# Side-chain replacements in a minibinder against RecX

The target was the regulatory protein RecX from Bacteroidales, or possibly one domain of it. The site was a largely helical surface, where exposed hydrophobic side chains lay among basic residues and beside a pair of glutamates.

Target sequence: MDDFAKMLDRLQAQCVKREYCRSDIFRKALTALEGDKDAAERLVESLVEDRFVDDSRYAAAFAREKARLSGWGPVKISFALTAKGISKAVVSEALKEVDPDEADSRMVSVLEAKYRALKGDPQEKFKLIKFGLTRGYEYEKIAPVVDEILKKNS

Starting minibinder, 84 residues: DIFASYLLSLVKVLIEMSEEGKPPNAKNIKDIDKLVKAAKRLQKTGKLSKKDQKLADEVFGDFLGDDDDDEDGMDFKEFFKSLA

All structures, and every gain, loss or neutral effect described here, were computed rather than measured.

In the starting model, binder helix 1 ran from target V75 and F79 past L133 to Y139 and F126. Binder helix 3 met target F126 and K130, the acidic loop after it reached target W72, K76, T134 and R135, and helix 4 rested on target V75, F79 and T134. Each round was made from, and compared with, the working design, meaning the best design up to that point.

## 1. I2→L, S5→A, K12→R

Replacing I2→L, S5→A and K12→R in helix 1 reduced predicted binding. Leucine still lay against target P74 and V75, but alanine could not hydrogen-bond to target E138, and arginine stayed on target Y139 without the salt bridge to E140. Either polar loss may have contributed.

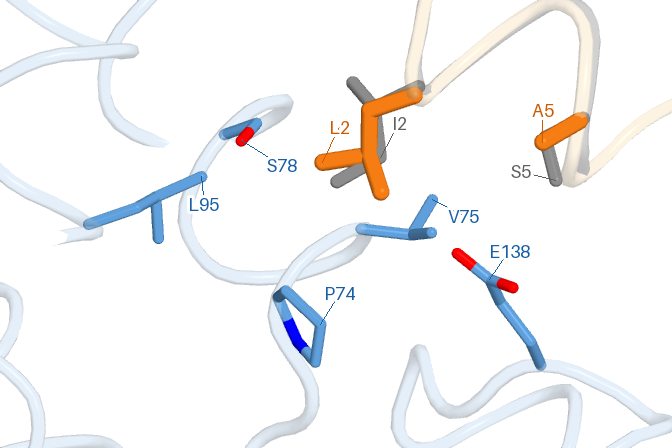
I2→L and S5→A near target P74, V75 and E138, with old side chains gray, new ones orange and target residues blue. Throughout, dashed lines are the polar contacts of just the one model drawn; a bond that most other predictions lack is treated as absent in the text.

## 2. E20→I, F76→S

The variant with E20→I and F76→S ranked lower. Binder position 20 only grazed target K125 with either side chain. In helix 4, F76 had rested on target T134, whereas the small serine made no lasting contact, which suggests that lost packing was the cost.

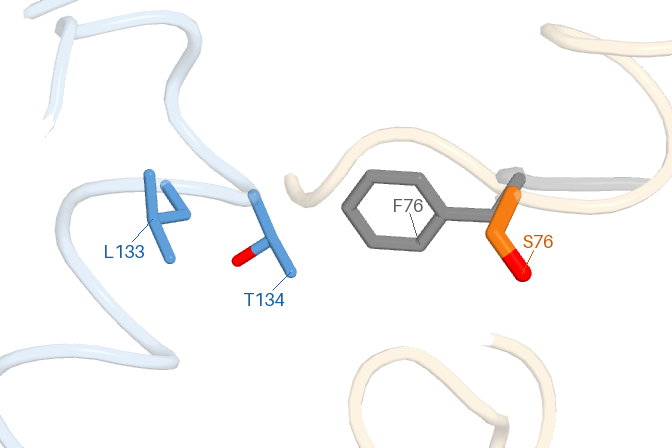
F76→S beside target L133 and T134.

## 3. F3→V, F63→Y

With F3→V and F63→Y, the design was predicted to bind worse. Binder F3 had spanned target V75, S78 and F79, a patch that valine seemed too short to reach. In helix 3, tyrosine only brushed target F126, where phenylalanine had packed.

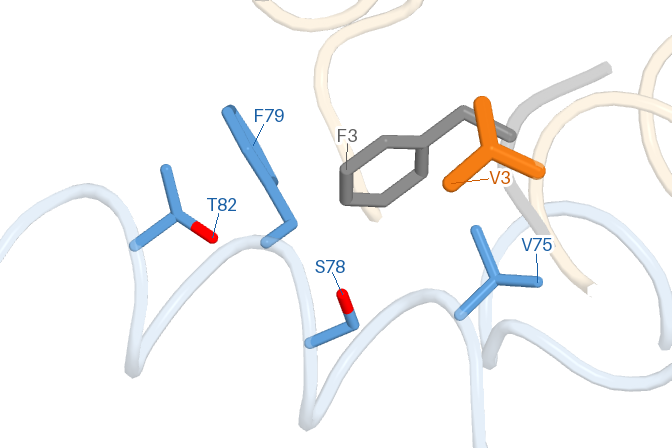
F3→V with target V75, S78, F79 and T82.

## 4. K12→R, S18→R, G65→A

After K12→R, S18→R and G65→A, predicted binding was essentially unchanged, and the replacements were not kept. This time R12 preserved both of lysine's contacts, with target Y139 and E140, while binder R18 found no steady partner. In the loop, A65 gained a backbone hydrogen bond to target K130, without evident net benefit.

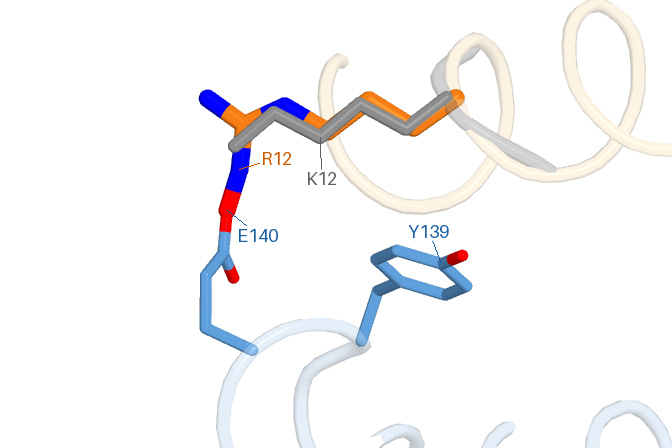
K12→R next to target Y139 and E140.

## 5. L10→Y, D66→W, F76→H

The combination of L10→Y, D66→W and F76→H ranked far lower. Binder L10 and F76 had covered target L133 and T134, respectively, while binder D66 had no stable contact. The variant could not be placed reliably, so it is only an inference that more polar rings suited this patch poorly.

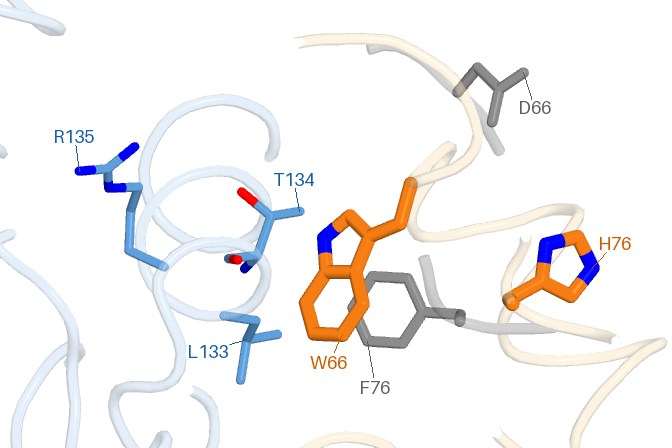
D66→W and F76→H near target L133, T134 and R135, with the variant overlaid on the earlier pose.

## 6. F3→I, F79→M

The predicted effect of F3→I and F79→M was strongly negative. Both binder phenylalanines had lain against target V75 and the target's own F79, one from helix 1 and one from helix 4. No dependable pose emerged, but the result hinted that hydrophobicity alone could not substitute for the pair of rings.

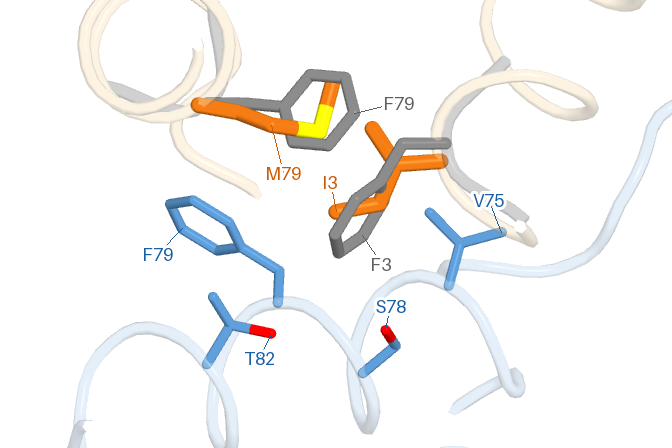
F3→I and F79→M with target V75, S78 and F79.

## 7. K12→Y, K22→L, F79→V

The design carrying K12→Y, K22→L and F79→V came out behind in the prediction. Tyrosine stayed on target Y139 but had no charge to pair with E140, and valine kept target F79 but lost V75. New packing between binder L22 and target F126 apparently did not compensate.

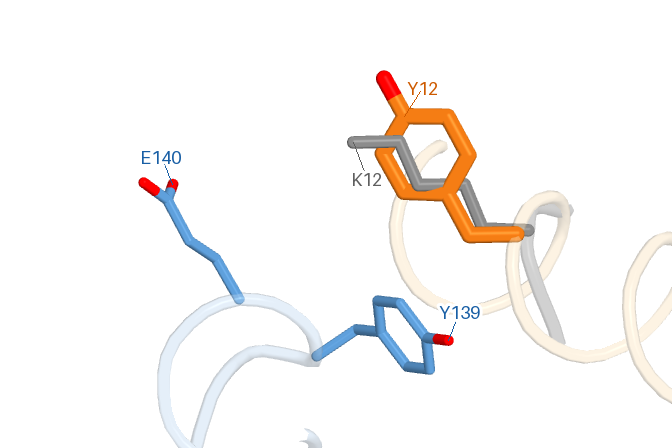
K12→Y beside target Y139 and E140.

## 8. I2→L, S5→A

On their own, I2→L and S5→A also reduced predicted binding, so the pair was unfavorable even without the arginine of round 1. Leucine retained isoleucine's partners, while the hydrogen bond to target E138 disappeared, as did the salt bridge from binder D1 to target K88. The missing serine hydroxyl was a plausible cause, although the two replacements were never separated.

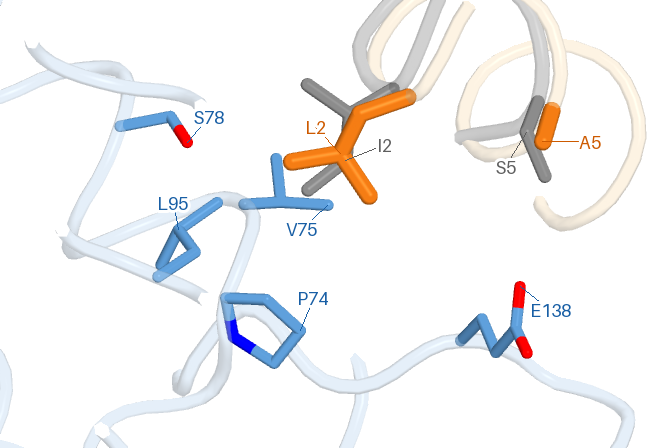
I2→L and S5→A with target P74, V75, S78 and E138.

## 9. Y6→W, S9→H, D70→Y

With Y6→W, S9→H and D70→Y, the binder was predicted to bind far worse. Tryptophan reproduced tyrosine's contacts with target V75 and L133. Histidine lay against target L133 and Y139 but lacked serine's hydrogen bond to the Y139 backbone. In the loop, D70 had touched target F131, hydrogen-bonded to T134 and paired with R135. Tyrosine did none of this, so lost polar anchoring may explain the drop.

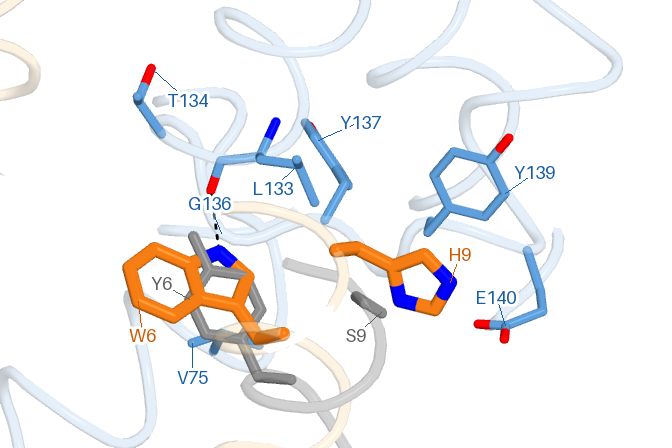
Y6→W and S9→H among target V75, L133 and Y139.

## 10. G65→Y, D69→W

The loop replacements G65→Y and D69→W ranked far lower. Neither original residue had made much contact. Tyrosine found no partner, while tryptophan settled on target K76, F79 and T134 in a shifted pose. Binder D72 lost its packing on target W72, and binder M74 its packing on target T134, suggesting that the added bulk disturbed the loop's fit.

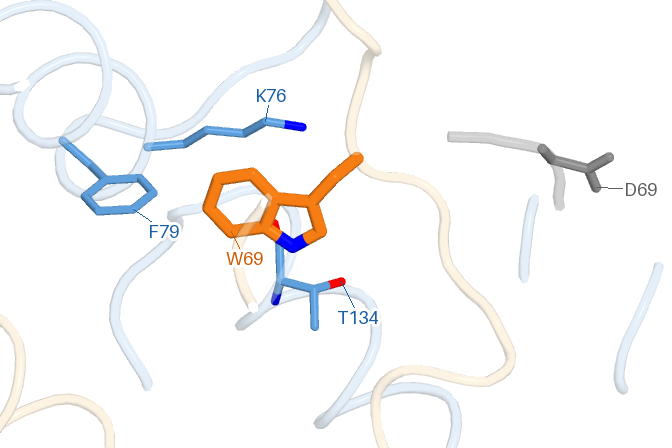
D69→W with target K76, F79 and T134, the old binder overlaid on the new pose.

## 11. F3→H, V13→T, L64→D

Together, F3→H, V13→T and L64→D had a negative predicted effect. Histidine traded broad packing for a hydrogen bond to target S78, and threonine kept target I129 and L133 but lost Y139. Aspartate lacked leucine's backbone hydrogen bond to target K130. Each replacement made a nonpolar position polar, which probably suited these surfaces less well.

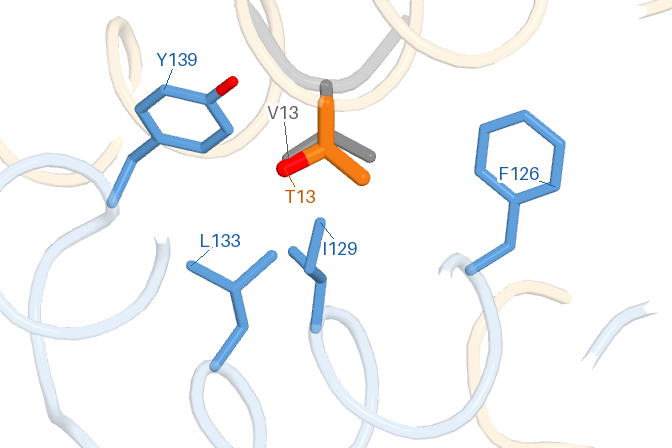
V13→T near target F126, I129, L133 and Y139.

## 12. Y6→I, L10→W

Predicted binding fell sharply with Y6→I and L10→W. Both original residues, a helical turn apart, had pressed on target L133, and Y6 had also hydrogen-bonded to its backbone. Isoleucine's side chain cannot make that bond and tryptophan may have been too large, but the modelled pose was too uncertain to tell.

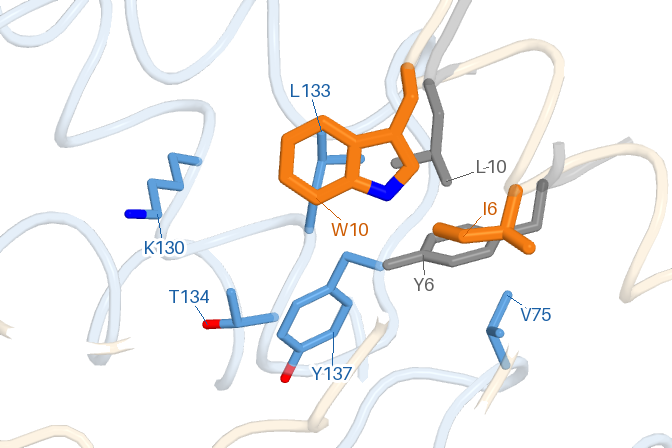
Y6→I and L10→W with target V75, K130, L133 and T134.

## 13. D70→L, D72→V, D75→I

The variant with D70→L, D72→V and D75→I came out far behind in the prediction. Binder D70 and D72 had both paired with target R135, and D72 had also hydrogen-bonded to target W72, whereas binder D75 was peripheral. No reliable complex was obtained, plausibly because the loop had lost charges that complemented this basic patch.

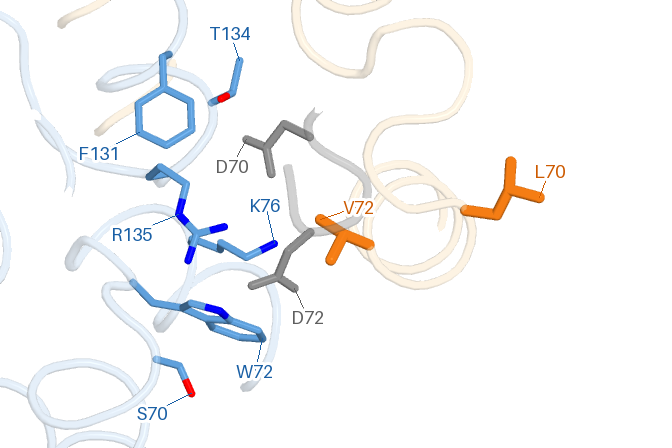
D70→L and D72→V near target W72, K76 and R135, with the variant overlaid on the earlier pose.

## 14. G65→E, M74→Y

Introducing G65→E and M74→Y greatly reduced predicted binding. Binder position 65 remained at the fringe of target K130. Binder M74 had lain across target V75, K76 and T134, with a backbone-to-backbone hydrogen bond to T134. Tyrosine exchanged V75 for target F79 and lost that bond, perhaps because its rigid ring fitted less well than flexible methionine.

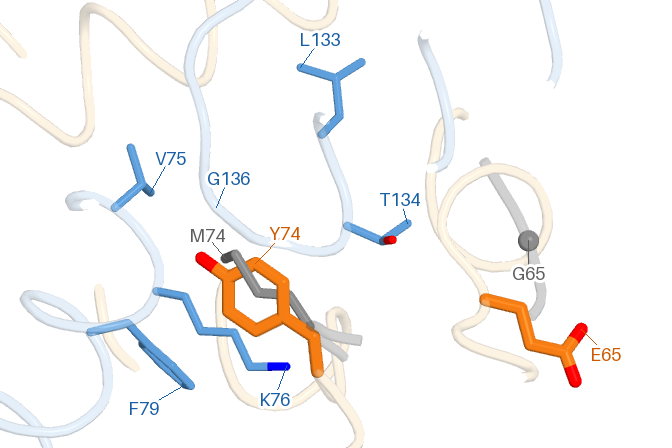
M74→Y and G65→E with target V75, K76, F79 and T134.

## 15. D70→M, E78→R, F79→W

The set D70→M, E78→R and F79→W ranked far lower. Methionine, like tyrosine in round 9, gave up aspartate's contacts with target F131, T134 and R135, again pointing to a need for the carboxylate. In helix 4, arginine had no steady partner, and tryptophan touched target F79 but not V75.

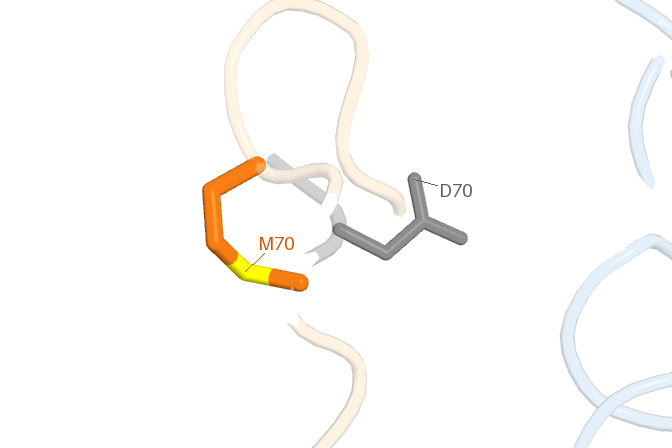
D70→M, with the old binder overlaid on the new pose and no target residue near enough to draw.

## 16. K12→A, D75→K, F79→E

The predicted effect of K12→A, D75→K and F79→E was strongly negative. These removed the partner of target E140, reversed a loop charge and put a carboxylate where a ring had met target V75 and F79. Any of these could have mattered, and no trustworthy pose was available to distinguish them.

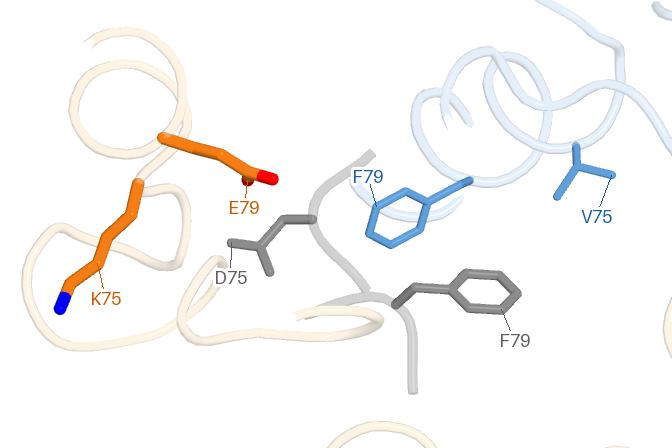
F79→E and D75→K near target V75 and F79, with the variant overlaid on the earlier pose.

## 17. V13→L, L64→F

With V13→L and L64→F, predicted binding improved, and the variant succeeded the starting sequence as the working design. Leucine kept valine's contacts with target I129, L133 and Y139 and also reached K130. In helix 3, phenylalanine replaced a backbone hydrogen bond with packing against target K130, L133 and T134. Together, the larger side chains probably filled the space around target L133 and the aliphatic stem of K130 more completely. Binder E16 also gained a salt bridge to target K125, although binder M74 and F79 lost their packing on target V75.

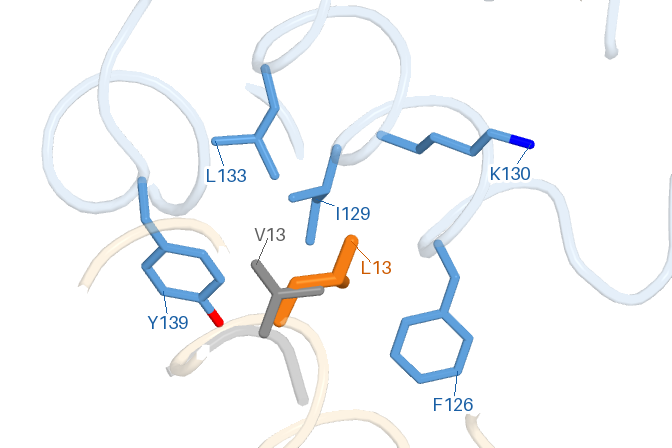
V13→L among target I129, K130, L133 and Y139.

## 18. P23→L, F63→V, D67→M

Adding P23→L, F63→V and D67→M gave a variant that was predicted to bind better and became the working design. Binder D67 had only skirted target K114, whereas methionine lay against target K130 and F131, plausibly extending the nonpolar interface. Its neighbor D66 gained a salt bridge to target K130. Binder V63 kept a backbone hydrogen bond to that lysine without the ring's packing, and binder L23 made no lasting contact. No single replacement could be credited.

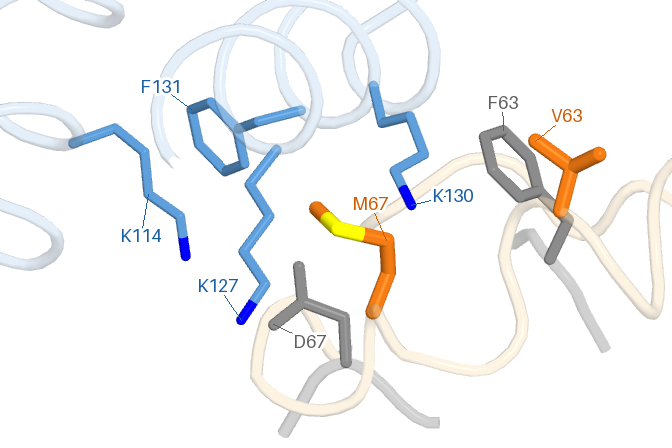
D67→M and F63→V with target K114, K127, K130 and F131.

## 19. K12→N, M17→F, M74→S

The variant with K12→N, M17→F and M74→S came out far behind in the prediction and was dropped. Asparagine removed the charge facing target E140, phenylalanine added bulk where methionine had met target F126, and serine was probably too small to cover target K76, F79 and T134. The pose was unreliable, leaving the cause unresolved.

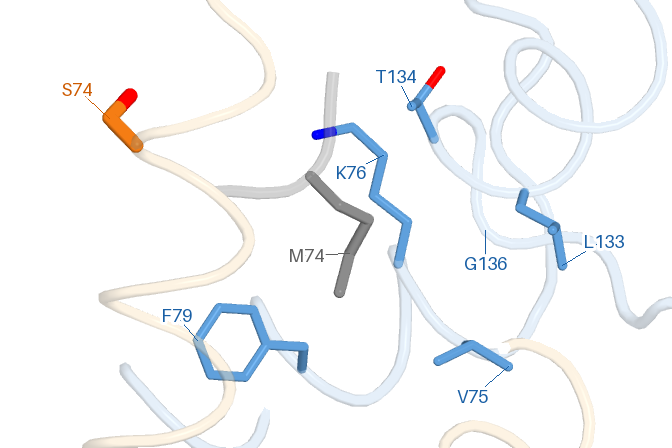
M74→S near target K76, F79 and T134, with the variant overlaid on the earlier pose.

## The final design and the target's preferences

The best design was that of round 18. It carried V13→L, P23→L, F63→V, L64→F and D67→M, ranked far higher than the start, and had a confidently predicted interface.

Final sequence: DIFASYLLSLVKLLIEMSEEGKLPNAKNIKDIDKLVKAAKRLQKTGKLSKKDQKLADEVFGDVFGDMDDDEDGMDFKEFFKSLA

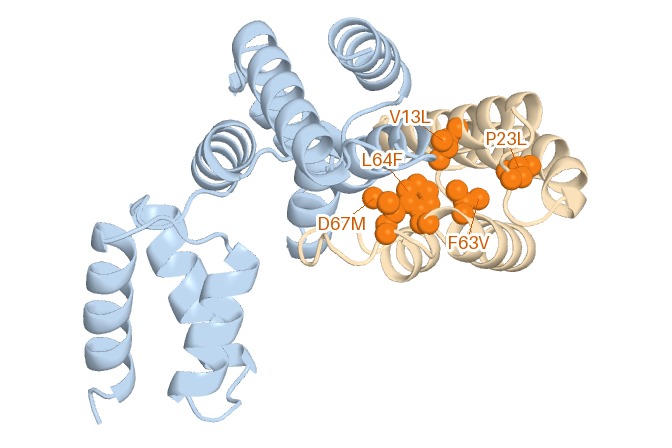
The final complex, with the target pale blue, the binder pale orange and side chains that differ from the start as orange spheres.

Because replacements always came in groups, preferences at single positions remain inferences. The predictions favored fuller nonpolar coverage of target I129, K130, F131 and L133, supplied by binder L13, F64 and M67 alongside Y6 and L10. They also favored keeping phenylalanine at binder positions 3 and 79, against the patch around target F79, and at position 76, against target T134. Binder position 63 did not need a ring in the final setting.

Around this packing, the predictions favored specific polar partners: binder D70 and D72 for target R135, S5 for target E138, S9 for the backbone of target Y139, and a positive charge at position 12 for target E140. Methionine was preferred at binder position 74, where it combined packing with a backbone hydrogen bond to target T134. The changes to avoid, according to the predictions, were making the loop's anchoring aspartates hydrophobic, making the buried nonpolar positions polar, shrinking binder F3, F76 or F79, and placing bulky rings at binder positions 10, 69 or 74.